Mutating a nanobody against an NTF2 family protein

A glutamate on one of the target's helices sat among several residues of the starting nanobody's CDR2 loop, hydrogen bonded to their backbone and to a side chain. That target was a nuclear transport factor 2 (NTF2) family protein from Nocardia cyriacigeorgica.

The target's sequence was: MASRSSTASFSPDVADTVRLDYTSLNGGEPVTVTPAQIVAAWRETLGGFDATQHLLGNHLVTVDGDRAVCTASFQATHRKSDAVGACLWTLGGTYRFDLVRAGGAWQISGVVMTATWGDGNRALLP

The nanobody started as: QVKLEESGGGLVQAGGSLRLSCAASGRTDNINFMGWFRQTPGKERELVAAIFFRTGETHYADSVKGRFTISRDNAKSTVYLQMNSLKPEDTAVYYCAAGKFAFVFSYWGPGTQVTVSS

This is the structural model for those sequences.
Amino acid sequence: MASRSSTASFSPDVADTVRLDYTSLNGGEPVTVTPAQIVAAWRETLGGFDATQHLLGNHLVTVDGDRAVCTASFQATHRKSDAVGACLWTLGGTYRFDLVRAGGAWQISGVVMTATWGDGNRALLP
Amino acid sequence: QVKLEESGGGLVQAGGSLRLSCAASGRTDNINFMGWFRQTPGKERELVAAIFFRTGETHYADSVKGRFTISRDNAKSTVYLQMNSLKPEDTAVYYCAAGKFAFVFSYWGPGTQVTVSS
């Protein structure tokens, strides 16, 4: 269990579909996606960098029956060594993970990413 | 500001084929994926197919897998949906959509009607 993960203190499954809200970064509306679609989107975005580090911390979990919310802070740094200008872009903010208990196991059913700051070469911004 | 415009819809007999096109214009330099959704009256929009621009990966709804093919031209501002072996159940308004990050589709076309007669 690596400290780089948002699940360092617990390891819930991901539900068959997940509501994603990344609208603070790109606008638009939340979407409902499958885990395979999430992985493909991350591969598309992150594969364009020659290094990425996405760190989460400050996890706080609140449980209410068969539902839970986990909040965390994140810092996501992206490096592209052949960039015009500086080679780093860092995005910071918070995640909210919505969880439901199904079949005795917790599953992530929703993710809200709230970007609150960025630093570095904005031309690298995914 | 990205503008999407669909074309190629129409009426076709079951078993036939259609090819939809979607042209993107405006600030297209940060579009990282495009896709097609469809909607029948009284139902929510359904993802039909998507293509990621850097990796070339494609994704399809189970109901169209093997019959529909999404592709992108080398100019990278136009995507196509080749629809073969069409069924009456494929009748819907088809929307082109595009996004930048996290499989969030932020830009939508006005839609084009596809009608498959029995």
């Amino acid at each position: 269990m690596a400290s780089r993960s948002s699940t360092a203190s617990f390891s819930p499954d991901v539900a068959d579909t997940v509501r994603l809200d990344y609208t603070s970064l790109n606008g638009g509306e939340p979407v409902t996606v499958t885990p395979a679609q999430i992985v493909a989107a991350w591969r598309e975005t992150l594969g364009g960098f020659d290094a990425t580090q996405h760190l989460l911390g400050n996890h706080l979990v609140t449980v209410d029956g068969d539902r839970a919310v986990c909040t965390a802070s994140f810092q996501a740094t992206h490096r592209k060594s052949d960039a015009v200008g500086a080679c780093l872009w860092t995005l910071g903010g918070t995640y909210r993970f919505d969880l439901v208990r199904a079949g005795g196991a917790w599953q992530i059913s929703g993710v809200v990413m709230t970007a609150t700051w960025g630093d570095g070469n904005r031309a690298l911004l995914p | 500001q990205v503008k999407l415009e669909e074309s190629g819809g129409g009426l076709v007999q079951a078993g036939g084929s259609l090819r939809l096109s979607c042209a993107a214009s405006g600030r297209t330099d940060n579009i990282n994926f495009m896709g097609w959704f469809r909607q029948t009256p009284g139902k929510e929009r359904e993802l039909v197919a998507a293509i990621f621009f850097r990796t070339g990966e494609t994704h399809y709804a189970d109901s169209v897998k093997g019959r529909f093919t999404i592709s992108r031209d080398n100019a990278k501002s136009t995507v196509y949906l080749q629809m073969n072996s069409l069924k009456p159940e494929d009748t819907a308004v088809y929307y082109c959509a595009a996004g930048k990050f996290a499989f969030v589709f932020s830009y939508w076309g006005p839609g084009t009607q596809v009608t498959v007669s029995s």

Every effect described here came from a model's assessment of a predicted interface, so structures and outcomes alike were computed rather than measured. Residues are numbered sequentially along each chain, without an antibody numbering scheme.

The glutamate was target E44. Around it, the binder's CDR2 covered target A40 through G48, with a salt bridge from binder E57 to target R43. CDR3 lay against target Y22, L25, V33, Q37, T45 and P126. Each candidate was made from the best design so far, which we will call the parent, and was compared with it.

The first candidate carried K100F, in CDR3, and was expected to be a weaker binder than the parent. The lysine had rested against target P126, which the phenylalanine hardly reached. New framework contacts appeared with target R19, V31 and Q37, but binder R54 stopped packing against target E44. A flexible chain may have suited this spot better than a rigid ring, and the lysine stayed.

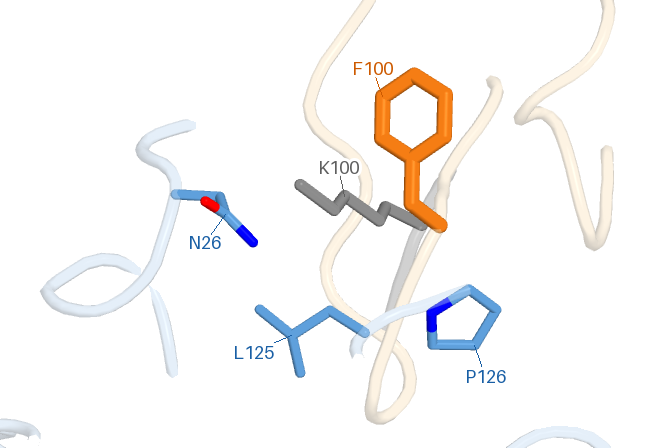
K100F near target N26, L125 and P126, with the old side chain in gray, the new one in orange and the target's residues in blue. In every panel, a dashed line is a polar contact in that particular model; the discussion ignores those that don't recur across predictions.

With R54F, in CDR2, predicted affinity was much lower. The arginine had hydrogen bonded to the backbone of target R43 and E44 while lying along E44, G47 and G48. The mutant could not be placed on the target with confidence, so it offered no contacts to compare. Backbone carbonyls at the end of a helix are often free to accept hydrogen bonds, and a phenyl ring has none to donate, which was a plausible cause.

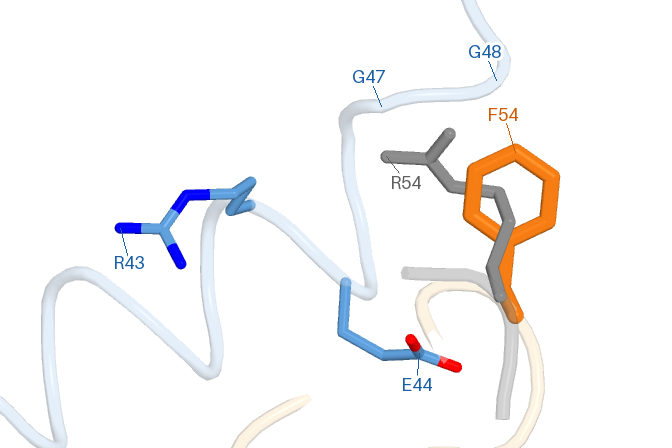
R54F beside target R43, E44, G47 and G48.

Back in CDR3, A102D was predicted to impair binding severely. The alanine's methyl group had sat against target Y22, and the aspartate version yielded no reliable arrangement of the complex. A carboxylate is costly to pull out of water unless it finds polar partners, and this aromatic surface probably offered too little in return.

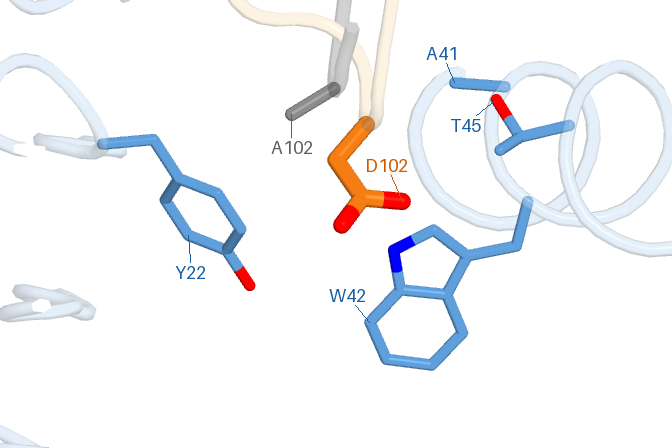
A102D with target Y22, A41, W42 and T45.

The CDR2 mutation T55L lowered predicted affinity. Threonine had packed against target R43 and hydrogen bonded to target E44 through both its backbone and its hydroxyl. Leucine kept the packing and the backbone bond, but had no hydroxyl to offer. Although binder F103 and V104 gained contact with target A41 and Y22, respectively, that apparently did not make up for the missing bond to the glutamate.

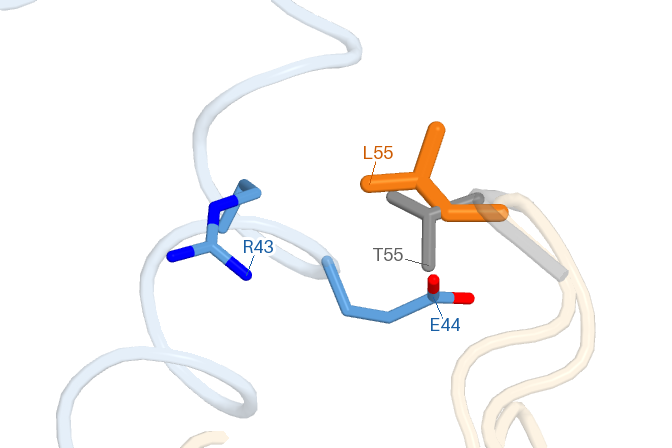
T55L next to target R43 and E44.

The next candidate, N32Y+F101W, changed CDR1 and CDR3 together and was expected to bind more weakly. In the parent, binder N32 only grazed target E44, whereas F101 nestled among target Y22, L25, T45 and P126. With both side chains enlarged, the binding mode became uncertain. Crowding was one possibility, but neither mutation was tried alone, so the loss could not be assigned to either.

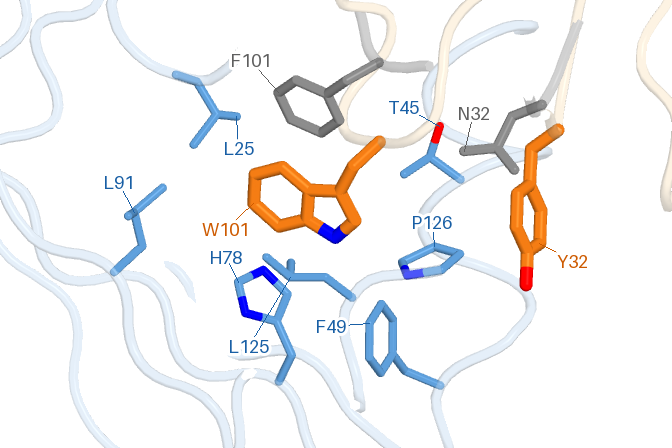
N32Y+F101W among target residues including L25, T45, L125 and P126.

A102V left predicted affinity about where it was. Valine kept this CDR3 position's contact with target Y22 and also reached W42, while the neighbouring binder F101 traded target P126 for L125. Set beside the aspartate result, this suggested that the position tolerated a little more nonpolar bulk far more readily than a negative charge. The starting design remained the parent.

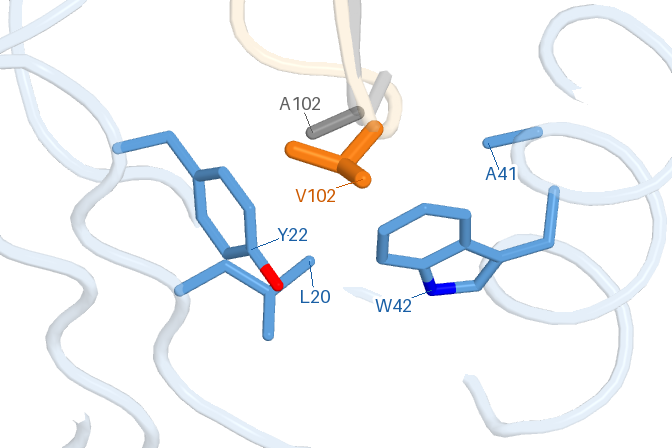
A102V with target L20, Y22, A41 and W42.

F52R, in CDR2, gave a candidate expected to be a much weaker binder. The phenylalanine had lain across target A40, A41 and E44, and with arginine there was no trustworthy placement of the nanobody. Adjacent alanines leave a low, nonpolar patch on a helix, which a flat ring presumably covered better than a flexible, charged chain could.

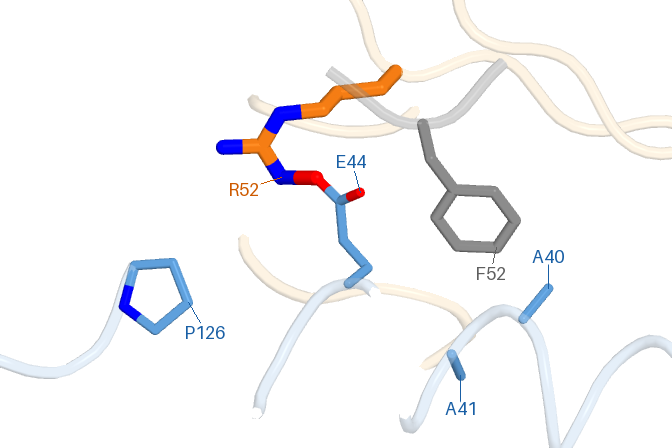
F52R with target A40, A41, E44 and P126.

One position along, F53H was predicted to impair binding. Binder F53 had engaged target E44 through a backbone hydrogen bond, which histidine could in principle also make, yet the mutant's position on the target was uncertain. The contacts did not explain this result, and the phenylalanine was retained.

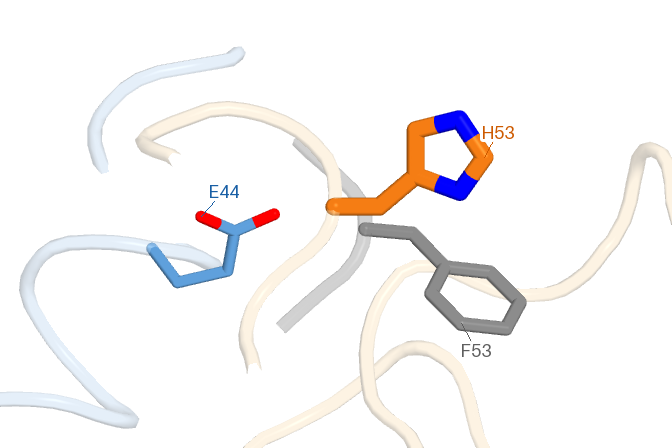
F53H beside target E44.

V104N, in CDR3, was predicted to improve binding. Valine had only brushed target Y22, G27, E29 and V31. Asparagine settled against Y22 and hydrogen bonded to the backbone of target N26 and G27. Loops often expose backbone polar groups, and an amide can pair with them as valine cannot.

The framework joined in as well. Binder F37 met target V31, the binder's own E44 hydrogen bonded to target T32, and binder R45 formed a salt bridge with target E29, while binder T55 lost its packing against target R43. The gain may therefore have extended beyond the mutated residue. This candidate became the parent.

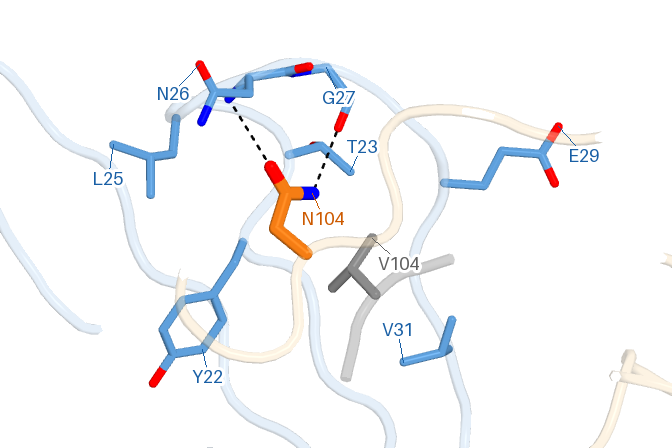
V104N amid target Y22, N26, G27, E29 and V31.

On that new parent, F52Y raised predicted affinity. Tyrosine covered the same target residues as phenylalanine had, A40, A41 and E44, so the ring on the helix was preserved. Binder T55 regained its packing against target R43, and the salt bridge from binder R45 to target E29 dropped out. No hydrogen bond to the target appeared for the added hydroxyl, so the contacts left the gain largely unexplained. F52Y was carried forward with V104N.

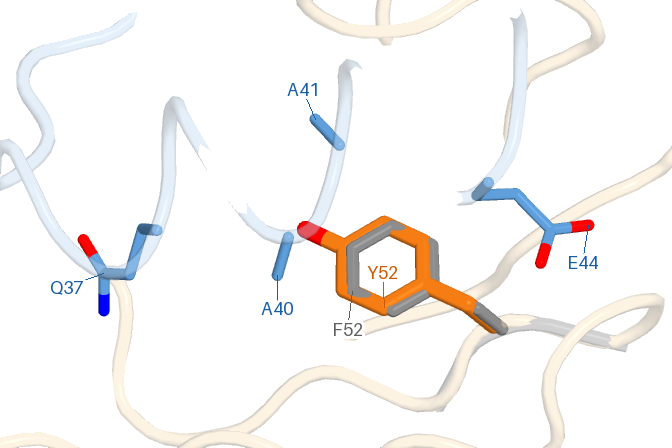
F52Y against target Q37, A40, A41 and E44.

The candidate with F103L, in CDR3, was expected to be a stronger binder. F103 had begun against target V33 and Q37, but in this parent it occupied a hydrophobic cluster of target L20, Y22, I38, A41 and W42. Leucine touched all of these except L20, and binder F101 picked up target P126. Perhaps the smaller, branched side chain fitted more comfortably and let the loop settle. The leucine joined the parent.

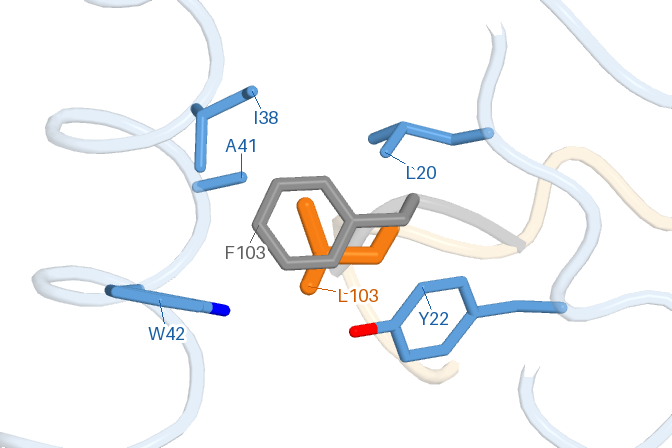
F103L surrounded by target L20, Y22, I38, A41 and W42.

S106T, further along CDR3, made no appreciable difference to predicted affinity. Serine and threonine each lay against target N26 and hydrogen bonded to its backbone. The hydroxyl they share seemed to do the work, with the extra methyl group adding little, and the parent kept its serine.

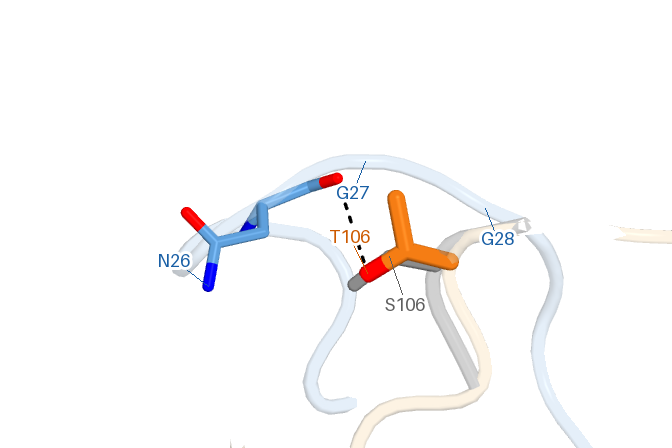
S106T alongside target N26, G27 and G28.

For N104S, predicted affinity fell sharply. Where asparagine had pressed against target Y22 and bonded to the backbone of N26 and G27, serine made only glancing contact with those residues. Being polar was evidently not enough here, probably because serine was too short to reach the target's loop.

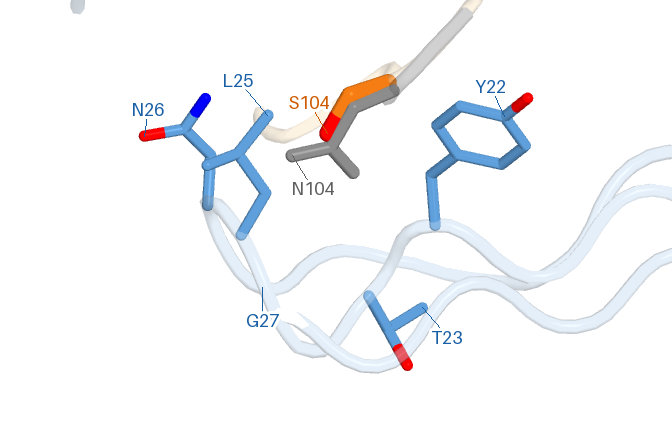
N104S facing target Y22, T23, L25, N26 and G27.

N104A, at the same position, was also expected to be a far weaker binder. Alanine lost the hydrogen bonds and scarcely met target Y22 and N26. Binder K100 gained a hydrogen bond to the backbone of target L125, and binder F101 shifted from target P126 to T45, without offsetting the loss. Valine, serine and alanine had now all fared worse than asparagine, which pointed to a need for both reach and hydrogen bonding. N104 stayed.

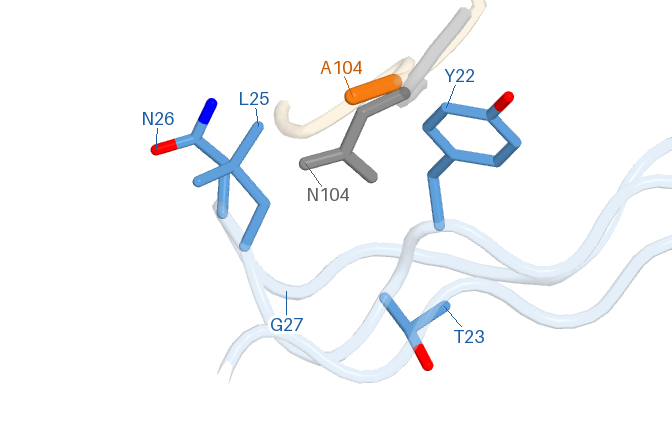
N104A facing target Y22, T23, L25, N26 and G27.

The CDR3 pair F101V+S106T was predicted to improve binding. Phenylalanine had touched target L25, L125 and P126, of which valine kept only L25, while threonine reproduced serine's contacts with target N26. Because S106T alone had been neutral on this same parent, F101V was the likely source of the gain, though it might have depended on the threonine. A smaller side chain may have eased the fit near the end of the target chain, but the contacts alone did not show why it helped. Both mutations passed into the parent.

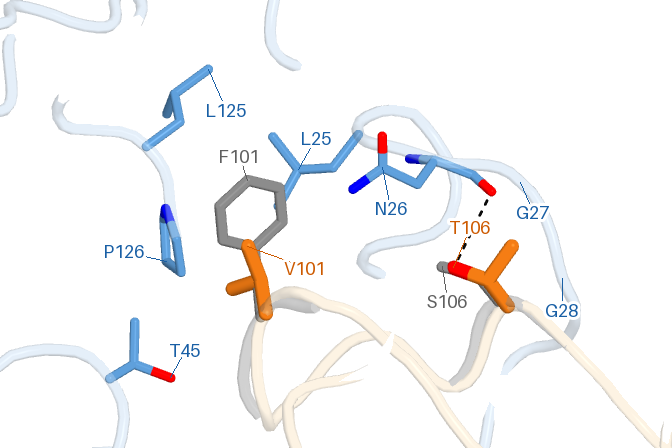
F101V+S106T with target L25, N26, T45, L125 and P126.

Y52S, in CDR2, was predicted to weaken binding greatly. Serine made a hydrogen bond to target E44 but gave up the ring's packing across A40, A41 and E44, and the surroundings rearranged. Binder F33 moved against target E44 and binder R54 formed a salt bridge with it. However, R54 lost its packing and its backbone hydrogen bond to that glutamate, along with its bond to the backbone of target R43. Binder E57 also came close to target E44, putting like charges together. Taken with F52R and F52Y, this suggested that an aromatic ring here held CDR2 in register on the helix. The tyrosine was kept.

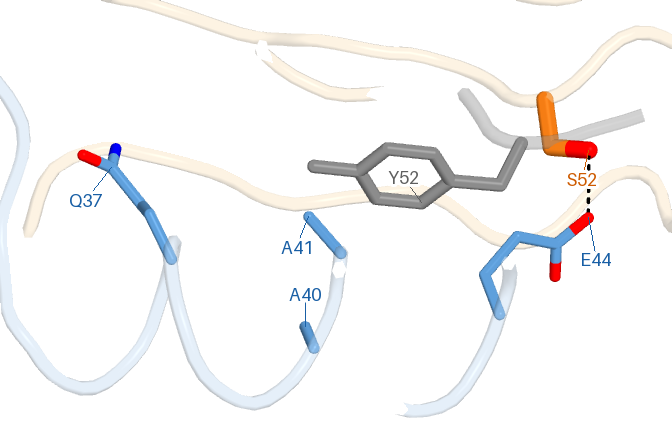
Y52S with target Q37, A40, A41 and E44.

The best design overall was therefore F52Y+F101V+F103L+V104N+S106T. Its interface was modelled with confidence, and its predicted affinity was far higher than that of the starting nanobody.

Its sequence was: QVKLEESGGGLVQAGGSLRLSCAASGRTDNINFMGWFRQTPGKERELVAAIYFRTGETHYADSVKGRFTISRDNAKSTVYLQMNSLKPEDTAVYYCAAGKVALNFTYWGPGTQVTVSS

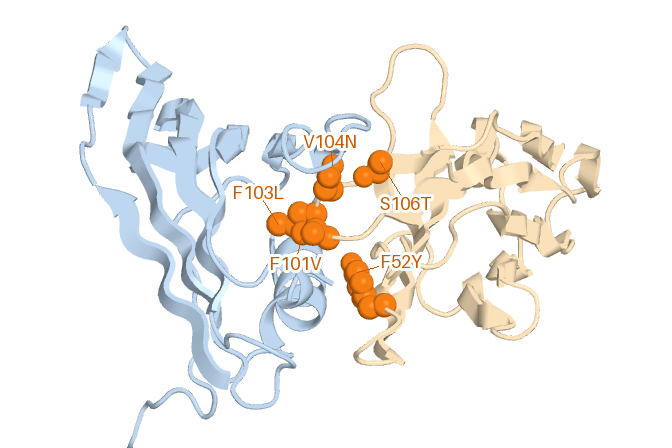
The whole final complex, with the target in pale blue, the binder in pale orange and the side chains that differ from the start as orange spheres.

So what did this target want from a binder? On the helix around target E44, the predictions favored an aromatic ring at binder position 52, tyrosine ahead of phenylalanine. They favored arginine at 54 for the backbone at the helix end, threonine at 55 for the glutamate itself, and phenylalanine over histidine at 53. Binder E57 paired with target R43, and framework residues F37, L47 and W108 lay along the stretch from target E29 to Q37, although those positions were never varied.

In CDR3, the predictions favored leucine at 103 for the hydrophobic cluster around target W42, and asparagine at 104 for the backbone of target N26 and G27. Beside them, they favored lysine at 100, a compact valine at 101, alanine or valine at 102, and a small hydroxyl side chain at 106. They argued most strongly against removing the ring at 52, putting a ring in place of R54, placing a negative charge at 102, or shortening N104.